Variants of a nanobody designed against carnitinyl-CoA dehydratase

Target, carnitinyl-CoA dehydratase: MPFLSSVGDVTELYLGTEGVELDEANPDNRFRLEWIDAVAGLLDRVASEPSKPLVITATGKFFTNGLDVDYVAANASGLPRYLDRVHELYVKLLTLPVPTVAAVNGHAFGAGAMLAVCADVRVMRTERGFWSLPEAALGMPFTRGMSSLIRTRLTDAAATEAMLTSRRYGAADAVAAGIMEEAVEVDGLLDRAREIAAERAPLCGPNLGLIKRGLRQPLIDDLQTTTPPTVL

Starting nanobody, numbered sequentially along the chain: QLQLVESGGGLVQAGGSLRLSCTASGRYLIMGWFRQGPGKEREFVARIVSITGITYYADSVKGRFTISRDNAKNTLYLQMNSLKSEDTAVYYCAATSLWSGRFDDEYDSWGKGTRVTVSS

Predicted starting complex, target first:
């Protein structure tokens, strides 16, 4: 299950399980319902005492592989509500009253790629892993909120290529496309993310949250639109 | 550990039909079939996207083979029609959580294989 760790003047959110590289129950950090609740609760804790910037990362092969495909396959009628909970998670991260940095340690796919895009800054491991929006290749649509997120956080050219082709971006390609700010080797990835976060630490507090809400209000409105059954 | 179990292989005459099955212990984003003929490298045959049912086929089997899935039984099928001697191979069921699934190094779970022999 996801957990917080404090390292000096930085809070770290780990999307995996403490003490293991791969969680046997959720080895690719999928958005299981209990996983969504855990991450949301941890973000609420950060928001309640917004004194340190946040780094979000994982360990092993995946940052996060996105939606729980088993849940989606078994629960077609519940899919709109499930997606609304995912959107709520994005809104929490987008409006967090501290600077946020995603240290993308591995694969970030679909909803997982979009979670990384919610962070203020993204740095990506060079050696392996892709950022990708596979929805077109999988025959799945984007919700209104997800389309708005990608269009708002990326350039039009990058959003168009990523959404319409399902291209996989390694770290160098992701930086060239403006999807990631930096490409960093694994030995320095977390230290670089901490450094960026620490430089922004004086900005922590309720005022930053207000600024983020204003900056991102059209996107927040789209994410808070109830997912209709027919979009599926 | 997720498991994939193939069945339905055997000996069949050219022009005949055979249906392979693969039962999975869990769900995957993509499931597919690969085959390895005598003295050849393992090659892609077909794949299906579990959620949407979208299918992809190798050119050599298009129009003759049909991949399908029973989501309730968590079972993958390969219906092989108009079989040819070049279809003789060990057929492997494979699954991945990655979106592509075109190459065998993108699959993270494999069955043990089932033999198909097409006699001329």

All structures and outcomes described here were predicted by computation, and none was measured experimentally.

When p.Tyr56Phe and p.Ser97Arg were introduced into the starting binder, the first parent, predicted binding was essentially unchanged. Without its hydroxyl, binder residue 56 lost a hydrogen bond to the backbone of target Ala137 but still rested against that residue. Binder Ser97 had hydrogen-bonded to target Arg30 and Asn65, and Arg97 reached both through its backbone, while binder Ile30 gained contact with target Leu138. These exchanges may have balanced out, and the parent was retained.

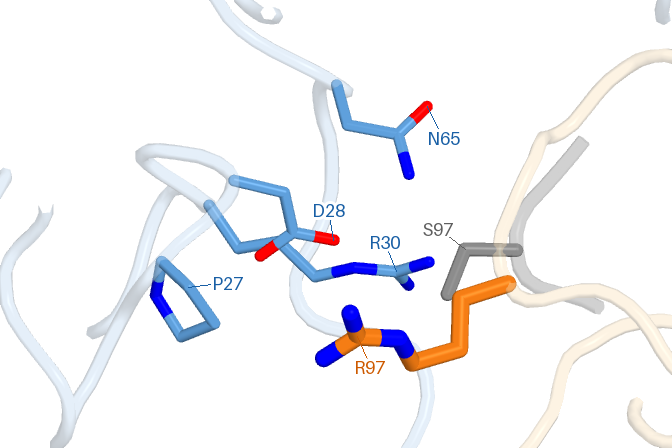
Binder p.Ser97Arg, with the old side chain in gray, the new one in orange, and target Pro27, Asp28, Arg30 and Asn65 in blue. In every panel, a dashed line is a polar contact in that particular model; the text goes by what most predictions agree on, which may be fewer bonds.

The pairing of p.Thr52Trp with p.Trp99Tyr was a predicted regression from the parent. Binder Thr52 had hydrogen-bonded to the backbone of target Leu138 and lain against Gly139, while binder Trp99 had covered target Phe109, Pro134 and Leu138. The variant could not be placed reliably and was dropped. Crowding at position 52 or a smaller nonpolar surface at 99 could have been responsible.

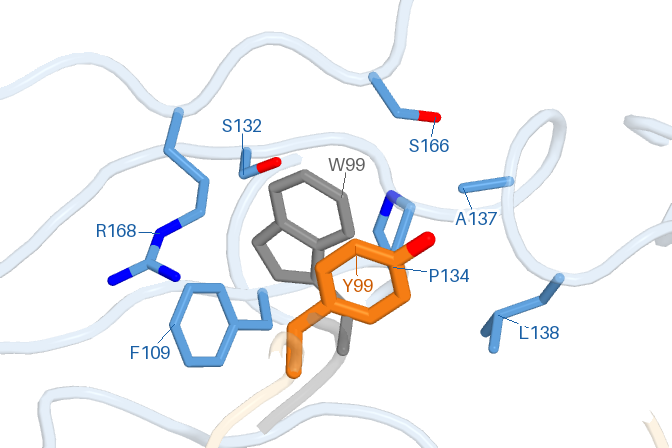
Binder p.Trp99Tyr, with target residues including Phe109, Pro134 and Leu138.

In the variant carrying p.Ile30Phe and p.Leu98Ser, modelled recognition of the target was intact. Binder Phe30 settled against target Leu138, which isoleucine had only grazed, whereas Ser98 gave up the leucine's packing against target Phe62, His107 and Phe109. Target Arg168 lost its salt bridge to binder Glu106 and met the similarly charged binder Arg102. The added packing may have offset the losses. Neither mutation was kept.

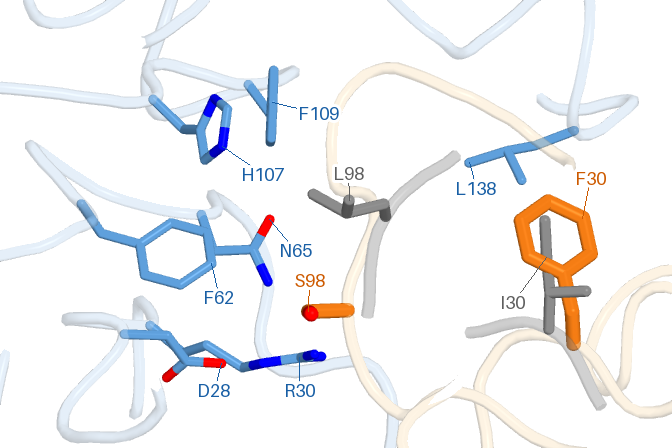
Binder p.Leu98Ser and p.Ile30Phe, with target residues including Phe62, His107, Phe109 and Leu138.

In comparison to the parent, the binder carrying p.Arg27Tyr and p.Ile51Pro showed a loss of predicted affinity and was set aside. Binder Arg27 had lain against Asp70, and Ile51 against Val69 and Val72, all on a helical stretch of the target. No dependable pose emerged. Removing a positive charge near the aspartate may have mattered, as may proline's restriction of the binder backbone.

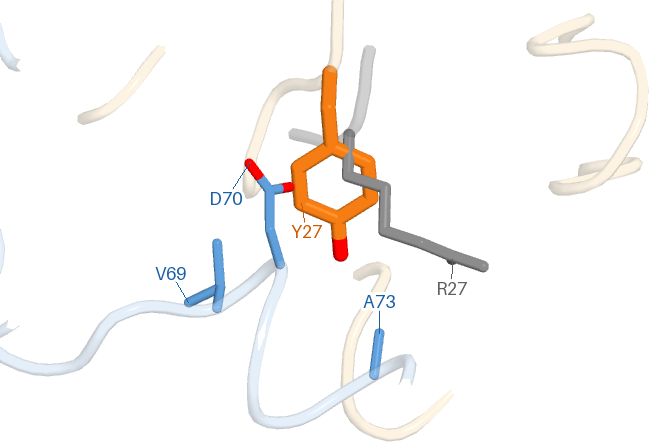
Binder p.Arg27Tyr, with target Val69, Asp70 and Ala73.

The p.Arg27Asn and p.Thr52His mutations together compromised predicted affinity, so the parent stood. The variant's position on the target was too uncertain to assign contacts. The shorter asparagine may have failed to reach target Asp70, and a histidine ring may have fitted poorly where binder Thr52 had approached the target backbone at Leu138 and Gly139.

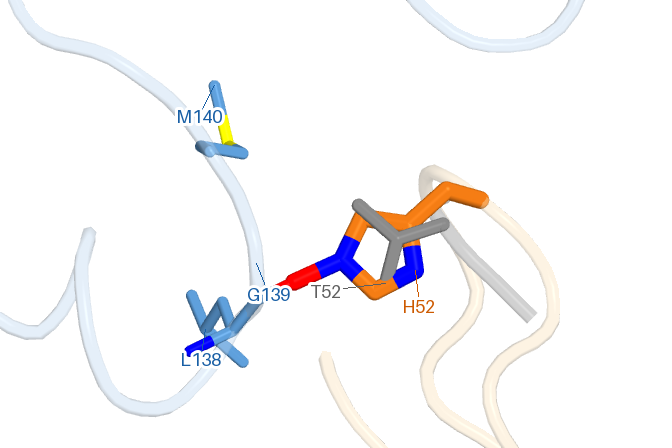
Binder p.Thr52His, with target Leu138, Gly139 and Met140.

The interaction made by the p.Leu98Asn and p.Ser100Asp variant was predicted to gain strength over the parent. Binder Ser100 had only brushed target Arg168, whereas the negatively charged Asp100 formed a salt bridge with it. Binder Asn98 traded the leucine's packing on aromatic rings for faint contacts with target Arg30, Phe62, Asn65 and Phe109. Elsewhere, binder Ile30 met target Leu138, and the backbone of binder Ser97 bonded to target Arg30. The charge pair was a plausible contributor, although its effect was not isolated. This variant became the parent.

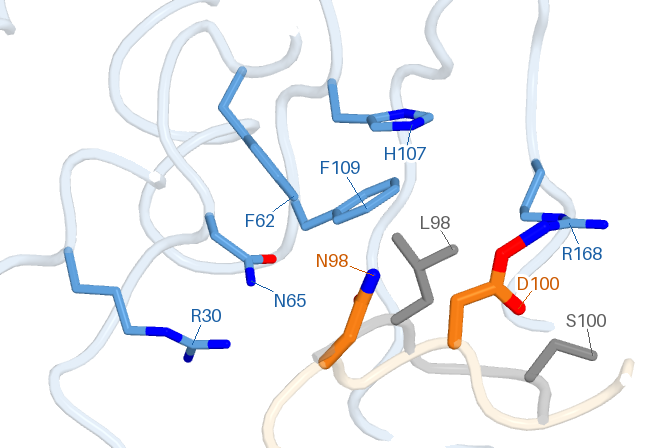
Binder p.Leu98Asn and p.Ser100Asp, with target residues including Phe62, Asn65, Phe109 and Arg168.

When p.Ile54Thr and p.Arg102Glu were introduced into this parent, predicted binding was weakened. Binder residue 54 exchanged packing against target Gly139 for a hydrogen bond to the backbone of target Leu138, a residue that binder Thr52 now also leaned on. Binder Arg102 had bonded to the backbone of target Ser166 despite lying near the positive Arg168. Glutamate might have seemed a better partner for that arginine, but it made no lasting contact with the target. Both mutations were discarded.

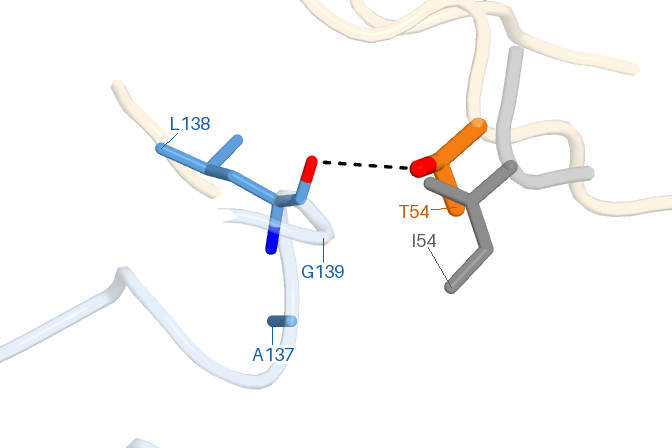
Binder p.Ile54Thr, with target Ala137, Leu138 and Gly139.

The combination of p.Trp99Gln and p.Phe103Ser gave no appreciable predicted change from the parent, which was retained. In that parent's model, binder Trp99 rested on target Arg168. Gln99 instead touched target Phe109 and hydrogen-bonded to the backbone of Asn65, perhaps compensating for the missing ring. Binder residue 103 only skimmed target Arg168 as either phenylalanine or serine, while binder Arg102 came to lie against it.

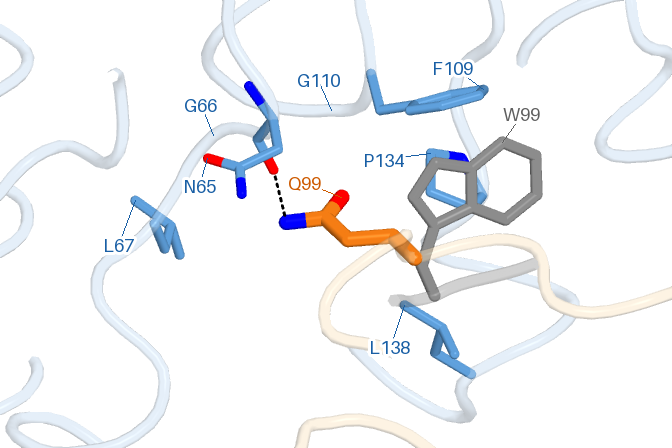
Binder p.Trp99Gln, with target residues including Asn65, Phe109, Pro134 and Leu138.

In the p.Glu106Asp and p.Asp108Ile variant, computed recognition of the target was better. The shorter binder Asp106 preserved the salt bridge to target Arg168. Binder Asp108 had made no persistent contact, whereas Ile108 lay against target Glu24, where an uncharged side chain might be more easily accommodated than another acid. Binder Asp100 also gained packing against target Ala137 and Leu138, and binder Arg102 against Ala137. Both mutations were carried forward.

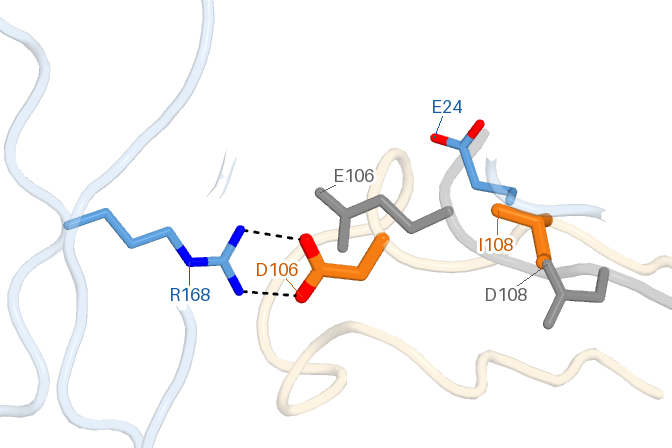
Binder p.Glu106Asp and p.Asp108Ile, with target Glu24 and Arg168.

Compared with the new parent, the binder carrying p.Ile54Val and p.Phe103Arg showed essentially no change in predicted affinity. Binder Val54 sat against target Gly139, which isoleucine had touched only lightly in this parent. Binder Arg103 replaced the phenylalanine's packing on target Arg168 with a nearby positive charge. Any repulsion was apparently small or compensated, and the parent was kept.

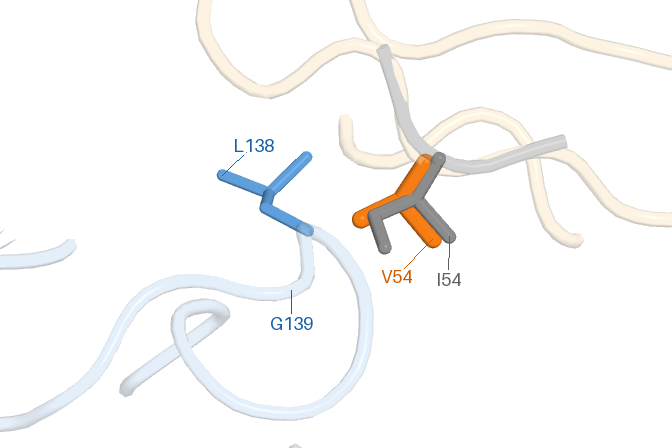
Binder p.Ile54Val, with target Leu138 and Gly139.

The p.Val49Asp and p.Asn98Leu mutations severely compromised predicted affinity and were rejected. Binder Val49 had contacted target Leu138, while Asn98, in this parent, hydrogen-bonded to target Arg30 and Asn65 and rested on Phe62. The variant had no reliable placement. Because the starting binder had accommodated Leu98, a charge beside the nonpolar target Leu138 seemed the likelier cause, although losing the asparagine's bonds may have added to it.

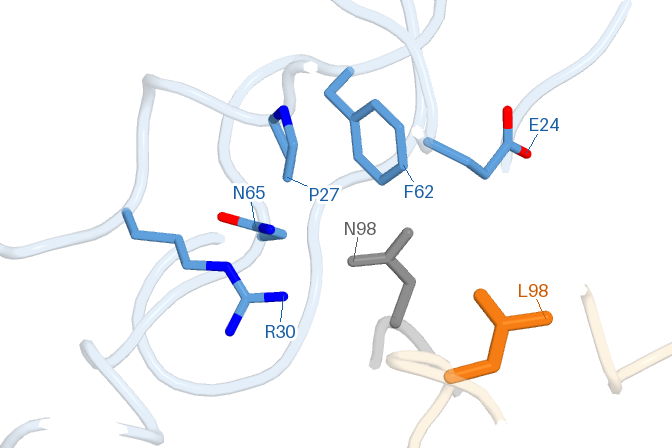
Binder p.Asn98Leu, laid onto the parent's pose, with target residues including Arg30, Phe62 and Asn65.

The interaction made by the p.Leu29Val and p.Ser97Arg variant gained predicted strength over the parent, and the binder shifted on the target. Binder Val29 kept the contact with target Leu138 and added Val69. Arg97 retained the backbone hydrogen bond to target Arg30 and, despite approaching that like charge, formed a salt bridge with target Asp70. Binder Trp99 left target His107, Phe109 and Phe130 and bonded through its backbone to Asn65, while binder Arg27 and Asn98 met target Ala73 and Phe109, respectively. Arg97 had brought neither this bridge nor a gain alongside p.Tyr56Phe, so any benefit probably depended on its surroundings. This variant became the parent.

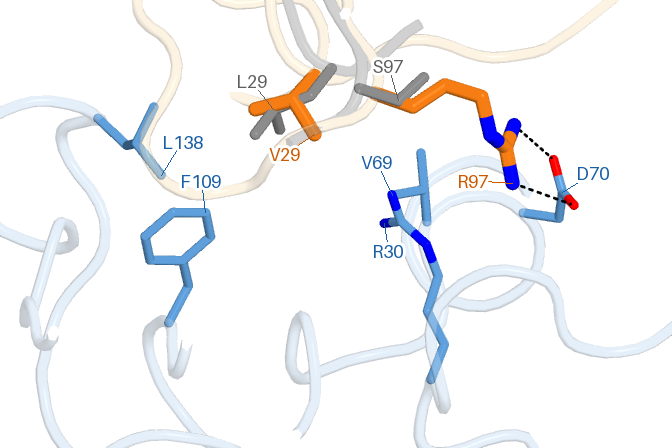
Binder p.Ser97Arg and p.Leu29Val, with target residues including Arg30, Val69, Asp70 and Leu138.

When p.Thr52Ser and p.Asp100Ser were introduced, modelled binding was left much as it was, and the parent remained. Binder Ser52, also small and hydroxylated, preserved the hydrogen bond to the backbone of target Leu138 and the contact with Gly139. Ser100 stayed against target Phe109 but lost the salt bridge and packing with Arg168, while binder Ile51 gained contacts with target Met140 and Leu232. The bridge therefore appeared dispensable here, possibly because new packing made up for it.

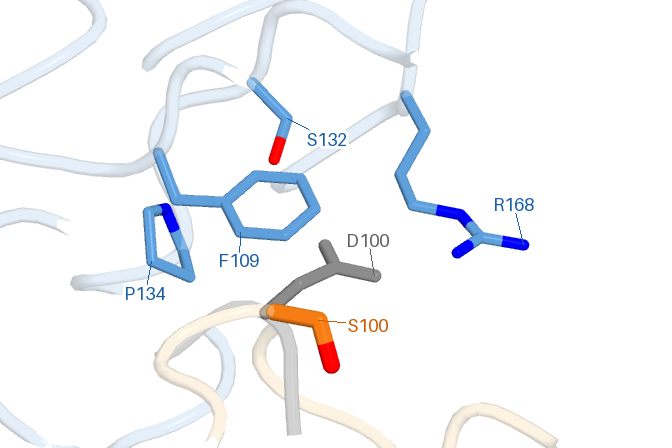
Binder p.Asp100Ser, with target Phe109, Ser132, Pro134 and Arg168.

Combining p.Trp99Met with p.Asp100Trp produced a large predicted regression, and neither was kept. Binder Trp99 had nestled among target Asn65, Gly66, Leu67, Val69, Val72, Leu138 and Met140, with hydrogen bonds to Asn65 and the Leu67 backbone. Met99 touched only target Val69, Phe109 and Leu138 and lacked those bonds. Binder Trp100 lay against target His107, Phe109, Phe130 and Arg168 but could form no salt bridge, and binder Arg102 lost its packing on Arg168. The new aromatic contacts apparently could not replace what was lost.

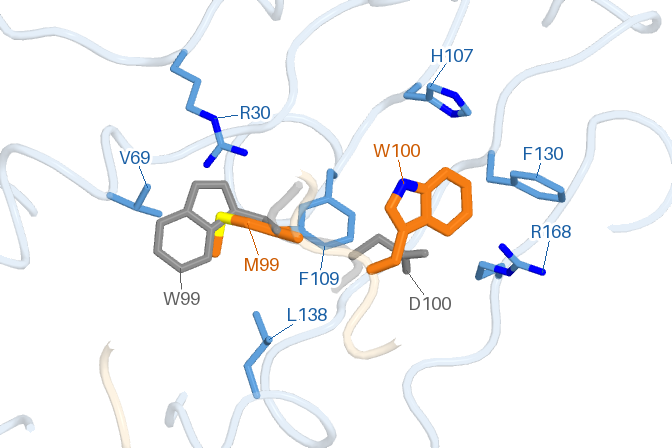
Binder p.Trp99Met and p.Asp100Trp, with target residues including Val69, Phe109, Phe130, Leu138 and Arg168.

In the p.Thr52Asn and p.Asn98Gly variant, predicted recognition was far poorer. Binder Asn52 hydrogen-bonded to the target backbone at Gly139 as well as Leu138, and Gly98 exchanged packing on target Phe109 for a backbone bond to Asn65. The pose shifted, with binder Trp99 losing its bond to target Asn65 and its contact with Gly66 while returning to His107 and Phe109. Binder Arg27 left target Ala73, and binder Ile51 reached target Met140. A flexible glycine may have unsettled the loop bearing Trp99, but the mutations were not tested separately. The parent was retained.

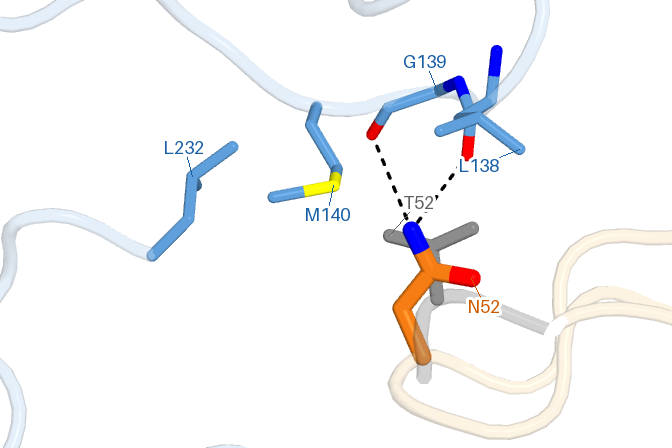
Binder p.Thr52Asn, with target Leu138, Gly139, Met140 and Leu232.

In comparison to the parent, the binder carrying p.Val49Tyr and p.Asn98Trp showed a large loss of predicted affinity and was discarded. Binder Val49 and Asn98 had fitted against target Leu138 and Phe109, respectively. Large aromatic rings may have overfilled either site, but without a trustworthy pose this could not be confirmed.

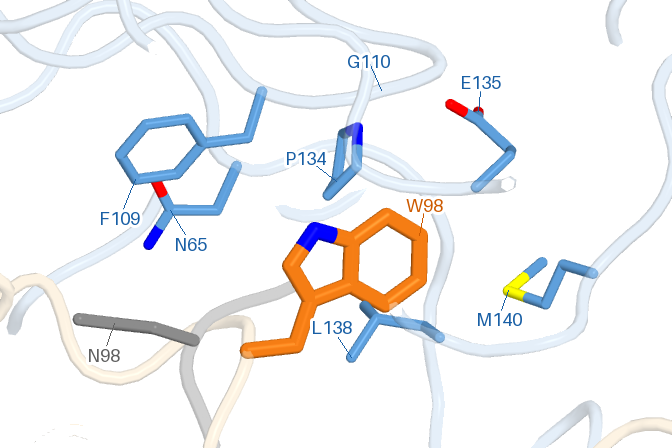
Binder p.Asn98Trp, with target residues including Asn65, Phe109, Pro134 and Leu138.

The best design overall carried p.Leu29Val, p.Ser97Arg, p.Leu98Asn, p.Ser100Asp, p.Glu106Asp and p.Asp108Ile. It ranked far above the starting binder in the predictions, and its interface was modelled with moderate confidence.

Final nanobody: QLQLVESGGGLVQAGGSLRLSCTASGRYVIMGWFRQGPGKEREFVARIVSITGITYYADSVKGRFTISRDNAKNTLYLQMNSLKSEDTAVYYCAATRNWDGRFDDDYISWGKGTRVTVSS

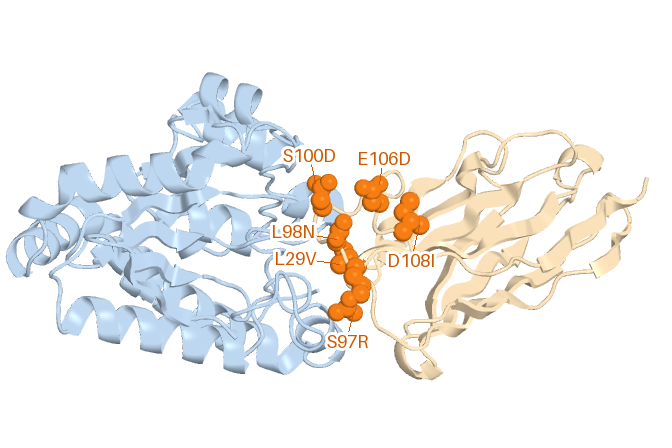
The whole final complex, with the target in pale blue, the binder in pale orange and side chains that differ from the start as orange spheres.

Overall, the predictions favored nonpolar cover for target Leu138, supplied by binder Val29, Ile30 and Val49, with binder Ile51 and Arg27 against target Val72 and Ala73. At binder position 52 they favored a small hydroxyl side chain, threonine or serine, bonded to the target backbone. Binder Trp99 made the broadest contacts in the final pose, beside a modestly sized Asn98, although glutamine at 99 had been tolerated in an earlier parent. Charge pairing linked binder Arg97 to target Asp70 and, less critically, binder Asp100 to target Arg168. Binder Asp106 and Ile108 arrived with a gain, but the final contacts did not explain their value.

The predictions disfavored variants with charge or bulk at binder position 49, proline at 51, larger residues at 52, glycine or tryptophan at 98, tryptophan moved from 99 to 100, or replacement of Arg27 or Arg102. Because every mutation was made with a partner, each of these preferences remained an inference.